Editing an antibody Fv against a Rhodobacterales exonuclease

The target is an exonuclease from Rhodobacterales, possibly a single domain of it: MPDGDFQFIALDVETACGDSASICQIGIACVGHDDTIHMWSVYVDPQMAFAPFNTQLHGIGADTVRGAPTFAQIWPAMVPLLSRHPMVQHSRFDEKAINAACRAHQLPRPRLT

The starting binder, numbered sequentially along VH and along VL: VH: EVQLVQSGAEVKKPGASVKVSCKASGYDFFEHRLYWVRQAPGQGLEWIGEINPGRGRTNFNEKFKSRATLTVDTSTSTAYLELSSLRSEDTAVYYCARNGFFDYWGQGTLVTVSS VL: DIQMTQSPSSLSASVGDRVTITCKASQNIFKGLAWFQQKPGKAPKGLIRSADTLESGVPSRFSGSGSGTDFTLTISSLQPEDFATYYCQQAFMVPFTFGQGTKVEIK

A model of the two together, with the target as the first chain:
């Protein structure tokens, strides 16, 4: 996970199919206090089939995420990073997907501003 | 049969740019991201970046972010790496590879940067 | 970025020996690790994905193990065609990173 002291963080997700809980990638933009942008991303095993439309949009398929952690494995490791920094407004799509994945895996949702 | 076929060797002077091509066949070009790796003579492997054929979205190793450009031509199923402001330490074999199938690599393209 | 450290940098062994190469990640990468073999003048070839899953067509004398930060590639009975340089790669977090390589030489 990214470590450091950041001005704010933004998340972006990709989904494998029409199920909002089907997160297959989480992108992390960390903005430093000098306004430099540091980009990371992690693949996530959505534990469900990929729709061809989604794969053609983002280039991620079942083979891409083979061996990646599940959302249940990765999300708890991300919460400390997200709790330490202000969040810039993310899209409602990203928020809906994260909430759905947290519900599907019985994980507590962090309060994000 | 999955194949990634790269363009031929290049010799460049410092300060120039190089554009290496990687033509993909044997699979749906949109189903996999492509990434680029280089290997300087006698050295290990260094990841440069990746590109999504569908949206053209890229991710880079920060070392290359200011000098590297990744593009695709979906009509020919071809990916391109352009590296500008070349230095002698950019002398390397440049490989394209398919994300998610670690055993599908291009044959490599030697780029030599010399005065 | 996640640093990958391989040990040893090189080794010499005889045909039939058991060879072990280790790879350490600077942070938890779960099972997001791949192993590659590279022979001189050739592109790397995938051996193992997901820390322990053998790629298609790879001989069963190759195996991988580990999760988290500590990973191992094992060749159970070294063959003459196995002399090569071996690399680990973390495939957990973009930007991806490689270990520095381990050169295996046959005595």
């Amino acid at each position: 996970m990214p470590d450091g002291d950041f001005q704010f963080i933004a998340l972006d997700v990709e989904t494998a199919c029409g199920d909002s809980a089907s997160i297959c990638q989480i992108g992390i933009a960390c903005v430093g206090h000098d306004d430099t942008i540091h980009m990371w991303s992690v693949y996530v095993d959505p534990q469900m089939a990929f729709a061809p439309f989604n794969t053609q949009l983002h280039g991620i398929g079942a083979d891409t995420v083979r061996g990646a952690p599940t959302f249940a494995q990765i999300w708890p490791a991300m919460v400390p990073l997200l709790s330490r920094h202000p969040m810039v407004q993310h899209s409602r799509f990203d928020e809906k997907a994260i909430n759905a994945a947290c519900r599907a895996h019985q994980l507590p949702r962090p309060r994000l501003t | 049969e999955v194949q990634l076929v790269q363009s031929g060797a290049e010799v460049k002077k410092p300060g120039a740019s190089v554009k290496v091509s990687c033509k993909a066949s044997g699979y749906d070009f949109f189903e996999h991201r492509l990434y680029w790796v280089r290997q300087a003579p006698g050295q290990g492997l260094e990841w440069i970046g990746e590109i999504n054929p569908g949206r053209g979205r890229t991710n880079f190793n920060e070392k290359f972010k200011s000098r590297a450009t990744l593009t695709v031509d979906t009509s020919t199923s071809t990916a391109y790496l352009e590296l500008s402001s070349l230095r002698s330490e950019d002398t390397a074999v440049y490989y394209c590879a398919r994300n998610g199938f670690f055993d599908y690599w291009g044959q490599g393209t030697l780029v030599t940067v010399s005065s | 970025d996640i640093q990958m450290t391989q040990s040893p940098s090189s080794l010499s062994a005889s045909v039939g020996d058991r060879v072990t190469i280790t790879c350490k990640a600077s942070q938890n990468i779960f099972k997001g690790l791949a192993w590659f073999q590279q022979k001189p003048g050739k592109a790397p070839k995938g051996l193992i994905r997901s820390a322990d899953t053998l790629e298609s067509g790879v001989p069963s004398r190759f195996s991988g193990s580990g999760s988290g930060t500590d990973f191992t590639l094992t060749i159970s009975s070294l063959q003459p065609e196995d002399f090569a340089t071996y690399y680990c790669q973390q495939a957990f977090m973009v930007p991806f990173t490689f270990g520095q390589g381990t050169k295996v030489e046959i005595k």

All structures here are computed models, and all binding outcomes are predictions drawn from them, not measurements.

The binder with VL F30M is predicted to underperform the incumbent, the best design so far, which for now is the starting Fv. In CDR-L1, F30 lies against target P69 and the helical residues Q73 and I74. Methionine loses Q73, and VL F92 also loses P69. A thin, flexible chain probably covers this patch less well than a ring.

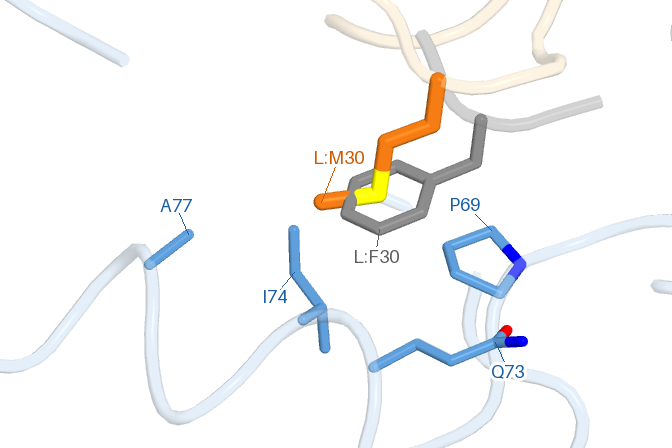
VL F30M beside target P69, Q73, I74 and A77, with the old side chain gray, the new one orange and target residues blue. In every panel, a dashed line is a polar contact in that particular model; some don't hold up in repeat predictions, and the text doesn't count them.

One would expect the VH D28L mutant to bind about as tightly as the incumbent. This CDR-H1 aspartate hydrogen-bonds to target Q56, while leucine makes no lasting contact. The bond seems worth little, perhaps because water can replace it. The edit is not kept.

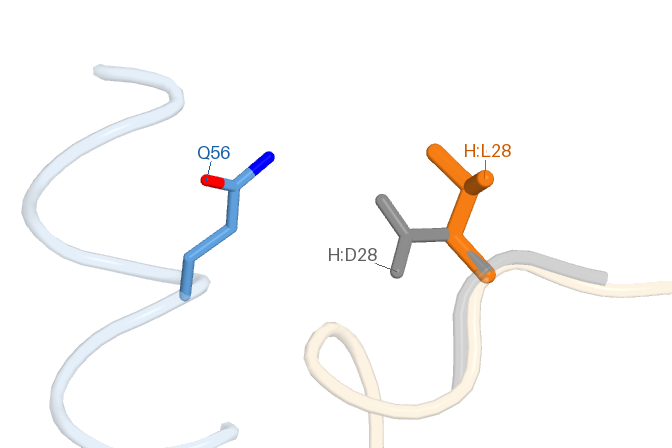
VH D28L beside target Q56.

Against the incumbent, VH F30T loses on predicted affinity. The CDR-H1 phenylalanine rests on target Q56, whereas threonine only grazes T55, Q56 and G59. Hydrogen bonds also vanish from VH D28 to target Q56 and from VL R49 to the target D63 backbone. The cost may reflect a wider shift in fit as much as the missing ring.

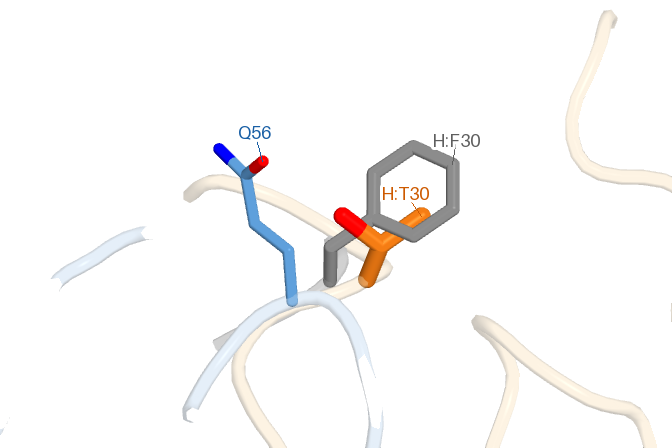
VH F30T beside target Q56.

With VH G100E, binding is expected to decrease relative to the incumbent. The CDR-H3 glycine has no stable target contact. Glutamate reaches target Y43, but the backbone hydrogen bond between VH R33 and target G59 disappears. A charge without an evident partner, or the loss of glycine's flexibility, may outweigh the added contact.

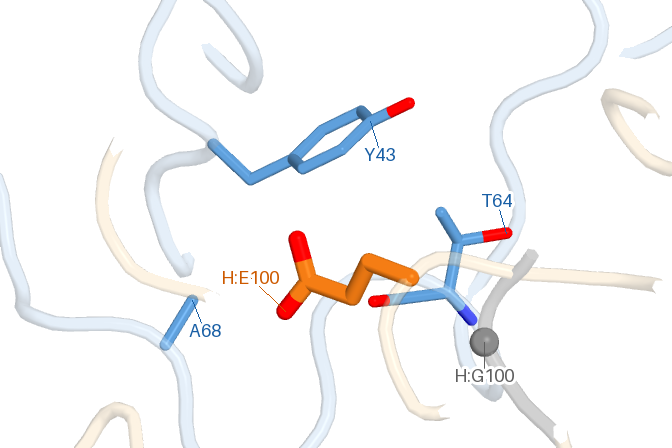
VH G100E near target Y43, T64 and A68, with the old binder laid onto the new pose.

The binder with VH D28E, VH F30N and VL P95L is predicted to underperform the incumbent. VH E28 gives up the hydrogen bond to target Q56, though VH N30 still touches that residue. In CDR-L3, proline brushes target M39 and W40, leucine brushes only M39, and neighboring VL V94 gains contact with target S41. These small changes do not clearly explain the loss.

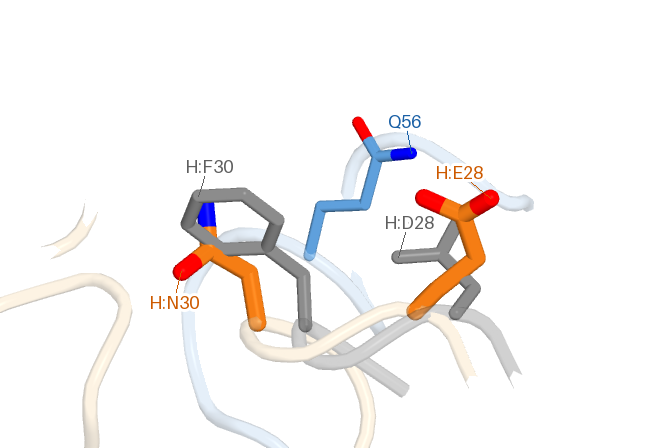
VH F30N and VH D28E beside target Q56.

One would expect the mutant with VH D28R, VH F30Y and VL F30L to bind far more weakly than the incumbent. It cannot be placed reliably on the target, so there are no new contacts to read. The edits affect both the VH contacts with target Q56 and the VL ring over target P69, Q73 and I74, and their effects cannot be separated.

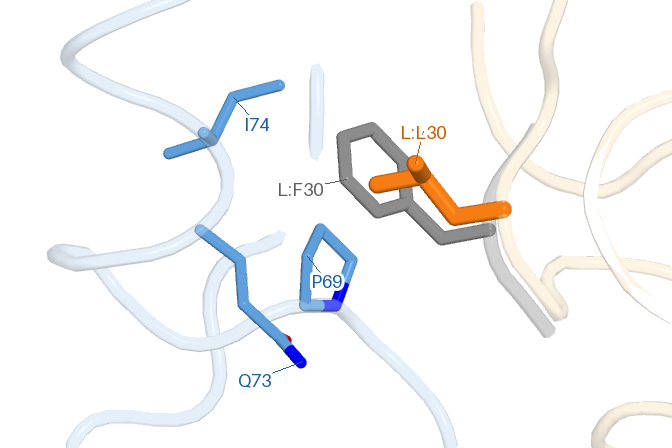
VL F30L near target P69, Q73 and I74, with the mutant laid onto the earlier design's pose.

Against the incumbent, the mutant with VH E50G, VH R57Y and VL F96V loses heavily on predicted affinity. Its placement is again uncertain. In the incumbent, R57 of CDR-H2 forms salt bridges with target D12 and E14, while VL F96 leans on target Y43 and VH E50 skims it. Removing a positive charge while shrinking the side chains around Y43 could plausibly weaken both sites.

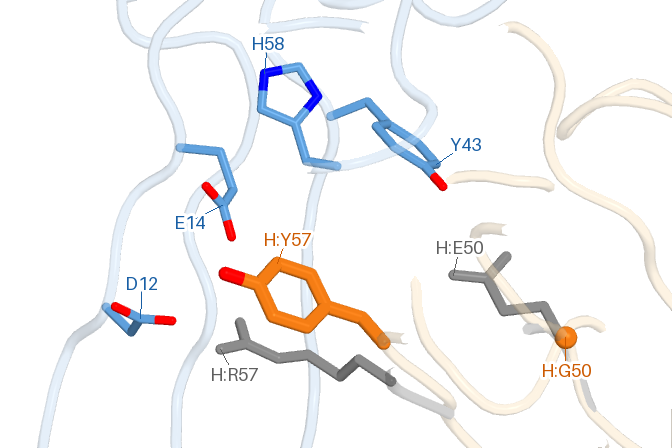
VH R57Y and VH E50G near target D12, E14, Y43 and H58, with the mutant laid onto the earlier design's pose.

With VL F30W, binding is expected to increase, and this mutant becomes the incumbent. Tryptophan keeps phenylalanine's contacts with target P69, Q73 and I74. Next door, VL K31 now meets target G67 and forms a backbone hydrogen bond with it, while VL D1 bonds to target W40. Taken with the methionine result, this suggests that a broad aromatic face suits the patch and helps seat CDR-L1.

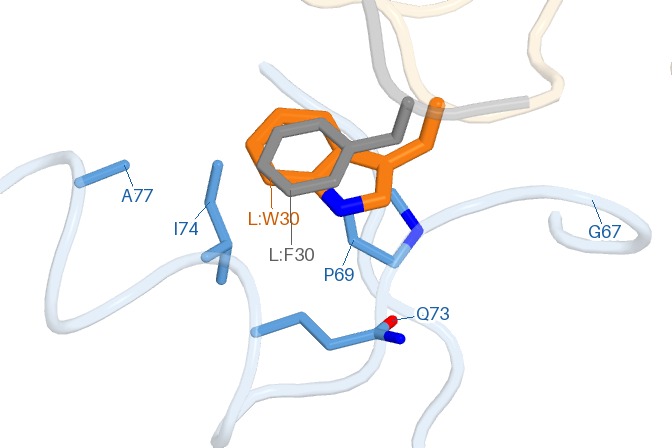
VL F30W beside target G67, P69, Q73, I74 and A77.

The binder with VH E31S, VL R49Y and VL F92L is predicted to match the incumbent, which stays. VH S31 loosens the contact with target T55. At framework position VL 49, tyrosine trades a hydrogen bond to the target D63 backbone for contact with R66. VL L92 keeps target V42, P69 and the backbone bond to Y43, exchanging I74 for contact with Y43 and A68. Other contacts around target D63 and Y43 rearrange, and gains may simply offset losses.

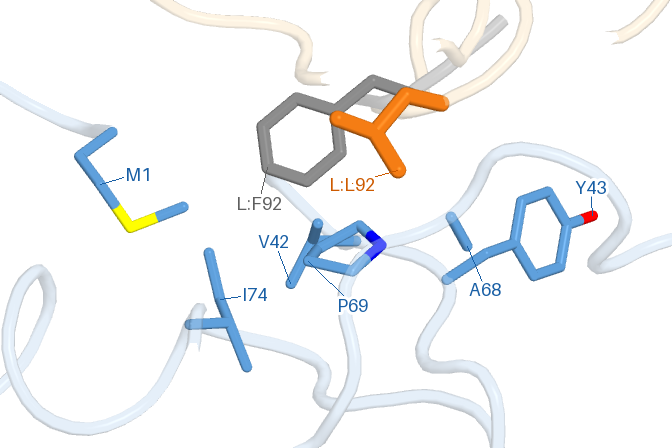
VL F92L among target M1, V42, Y43, A68, P69 and I74.

One would expect the mutant with VL F92Y, V94I and P95E to bind far more weakly than the incumbent. No dependable complex emerges. In the incumbent, this stretch of CDR-L3 runs along a target strand: F92 and V94 form backbone bonds with target Y43 and S41, and P95 sits against target W40. Replacing a rigid proline with a charged residue could upset that pairing, but the other edits may contribute.

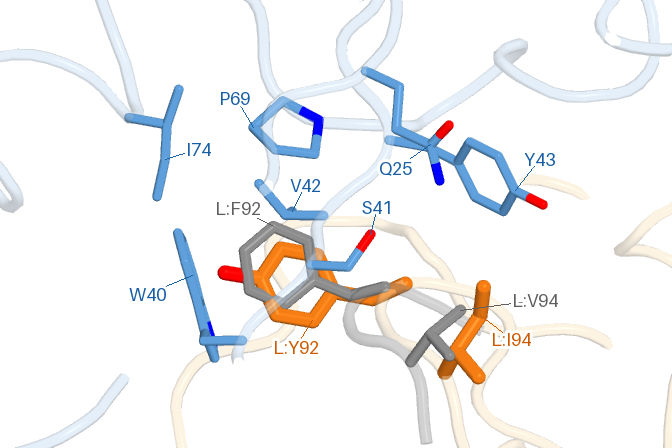
VL F92Y and VL V94I near target Q25, W40, S41, V42, Y43, P69 and I74.

Against the incumbent, the mutant with VH R57K, VL A91Y and VL V94T wins on predicted affinity, and all three edits are carried forward. Lysine stays positive, with a salt bridge to target D12 where the incumbent's arginine pairs with E14. VL Y91 lies against target Y43, which alanine hardly reaches. VL T94 keeps the backbone pairing with target S41 and adds a hydrogen bond to that backbone, something valine's side chain cannot do. Elsewhere, VH F101 meets target D63 and T64, VH K65 bonds to the target I37 backbone, and VL D1 lets go of target W40. No single edit can take the credit.

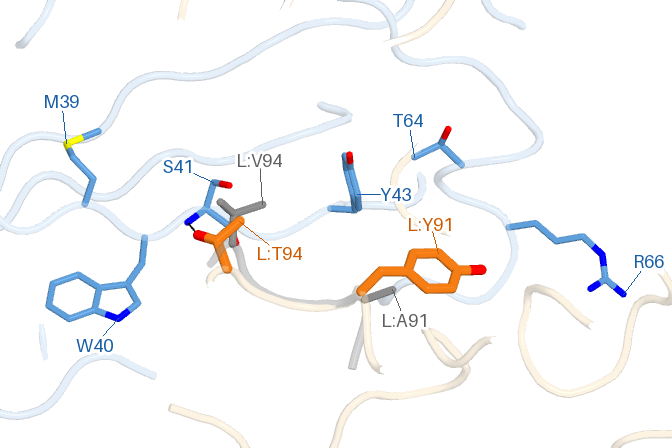
VL V94T and VL A91Y near target M39, W40, S41, Y43, T64 and R66.

With VH R33L, R55T and F101L, binding is expected to fall far below the incumbent's. R33 in CDR-H1 hydrogen-bonds to target Q25 and the H58 backbone and touches G59 and I60; leucine retains only G59. Threonine at VH 55 loses the salt bridge to target E14 and most contact with L57. VH L101 still covers target D63 and T64, but VL Y91 leaves target Y43. Despite some new contacts elsewhere, the loss is large, probably because the arginines' polar interactions are gone.

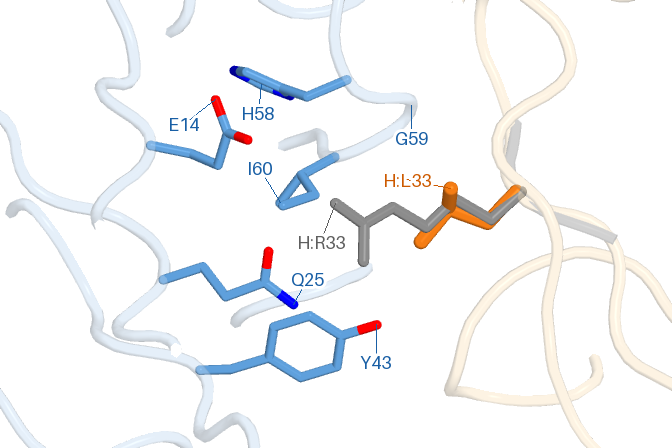
VH R33L near target E14, Q25, Y43, H58, G59 and I60.

The binder with VH F30Q, R33K and K57H is predicted to match the incumbent and is not kept. VH Q30 stays against target Q56 and adds hydrogen bonds to it. VH K33 preserves the Q25 bond and the contacts with target G59 and I60, trading the H58 bond for backbone pairing with G59. VH H57 loses the salt bridge to target D12 and only skims E14. Lysine seems a workable substitute at VH 33, and the new bonds may compensate for the lost bridge.

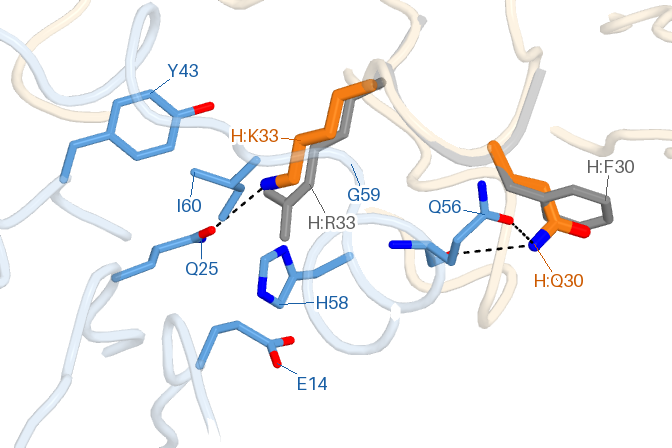
VH R33K and VH F30Q near target E14, Q25, Y43, Q56, H58, G59 and I60.

One would expect the mutant with VH G54S, VL T53Y and VL F92W to bind about as tightly as the incumbent, which stays. In CDR-H2, serine bonds to the target Q56 backbone and touches L57, both of which glycine only approaches. In CDR-L2, tyrosine replaces a hydrogen bond to target R66 with packing. VL W92 adds interactions with target Y43, but VL W30 loses target I74, hinting that the tryptophans compete for space.

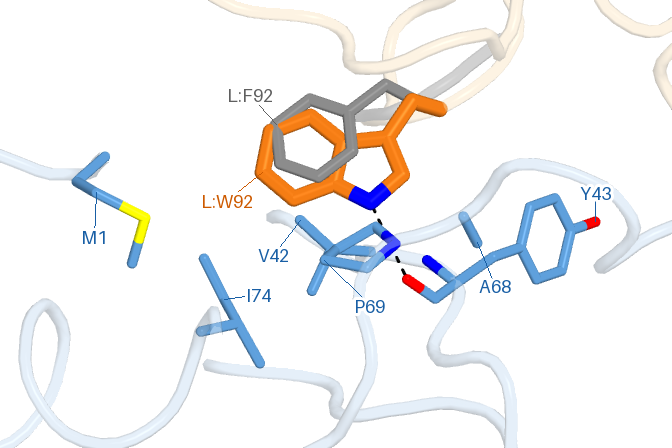
VL F92W among target M1, V42, Y43, A68, P69 and I74.

Against the incumbent, the mutant with VH F30T, VH N52A and VL K31R ties on predicted affinity and is not kept. This time VH T30 holds its contact with target Q56, so its earlier cost seems to depend on context. VH A52 loses a hydrogen bond to the target L57 backbone but still touches H58, and VL R31 meets target G67 just as lysine does. New links from VH R33 to target G59 and from VH K57 to target E14 may balance the loss.

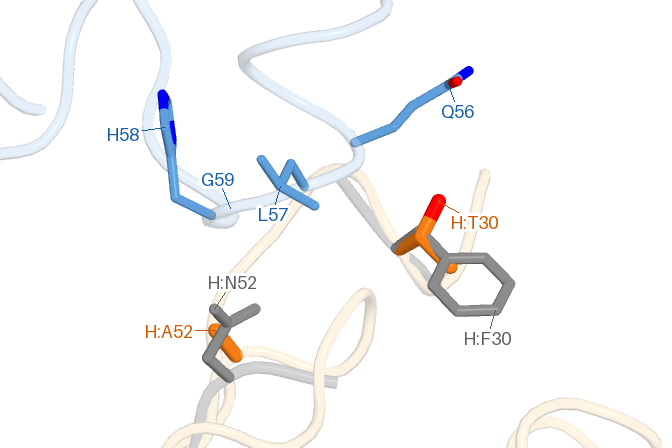
VH F30T and VH N52A near target Q56, L57, H58 and G59.

The best design carries VH R57K with VL F30W, A91Y and V94T, and is predicted to bind more tightly than the start, in a confidently modeled complex: VH: EVQLVQSGAEVKKPGASVKVSCKASGYDFFEHRLYWVRQAPGQGLEWIGEINPGRGKTNFNEKFKSRATLTVDTSTSTAYLELSSLRSEDTAVYYCARNGFFDYWGQGTLVTVSS VL: DIQMTQSPSSLSASVGDRVTITCKASQNIWKGLAWFQQKPGKAPKGLIRSADTLESGVPSRFSGSGSGTDFTLTISSLQPEDFATYYCQQYFMTPFTFGQGTKVEIK

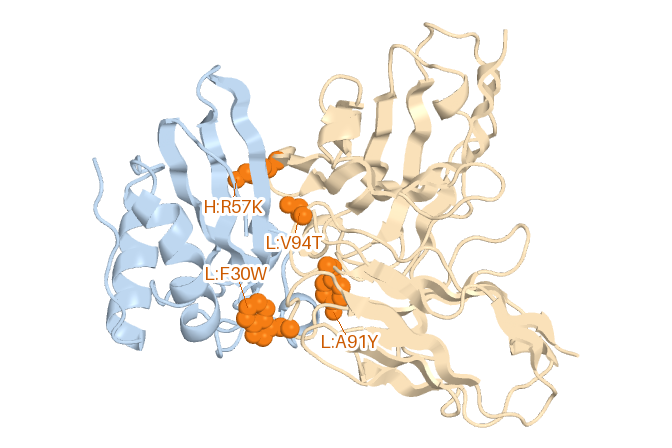
The whole final complex, with the target pale blue, the binder pale orange and side chains that differ from the start as orange spheres.

The predictions favor a large aromatic at VL 30, over target P69, Q73 and I74, and this is the only gain traced to a single edit. They favor CDR-L3 paired with the target strand from S41 to Y43, with a hydrophobic residue at VL 92 and, on evidence from a combined mutant, tyrosine at VL 91 and threonine at VL 94. On VH, they favor a long, positive hydrogen-bond donor at position 33, facing target Q25, and positive residues at 55 and 57, facing target E14 and D12, although histidine at 57 passes in one combination. VH 28 can give up its hydrogen bond, and the needs of VH 30 vary with context. The predictions argue against methionine at VL 30 and glutamate at VH 100. Less certainly, since these edits come in groups, they also argue against replacing VL P95, shrinking the side chains around target Y43, or removing the VH 33 and 55 arginines together.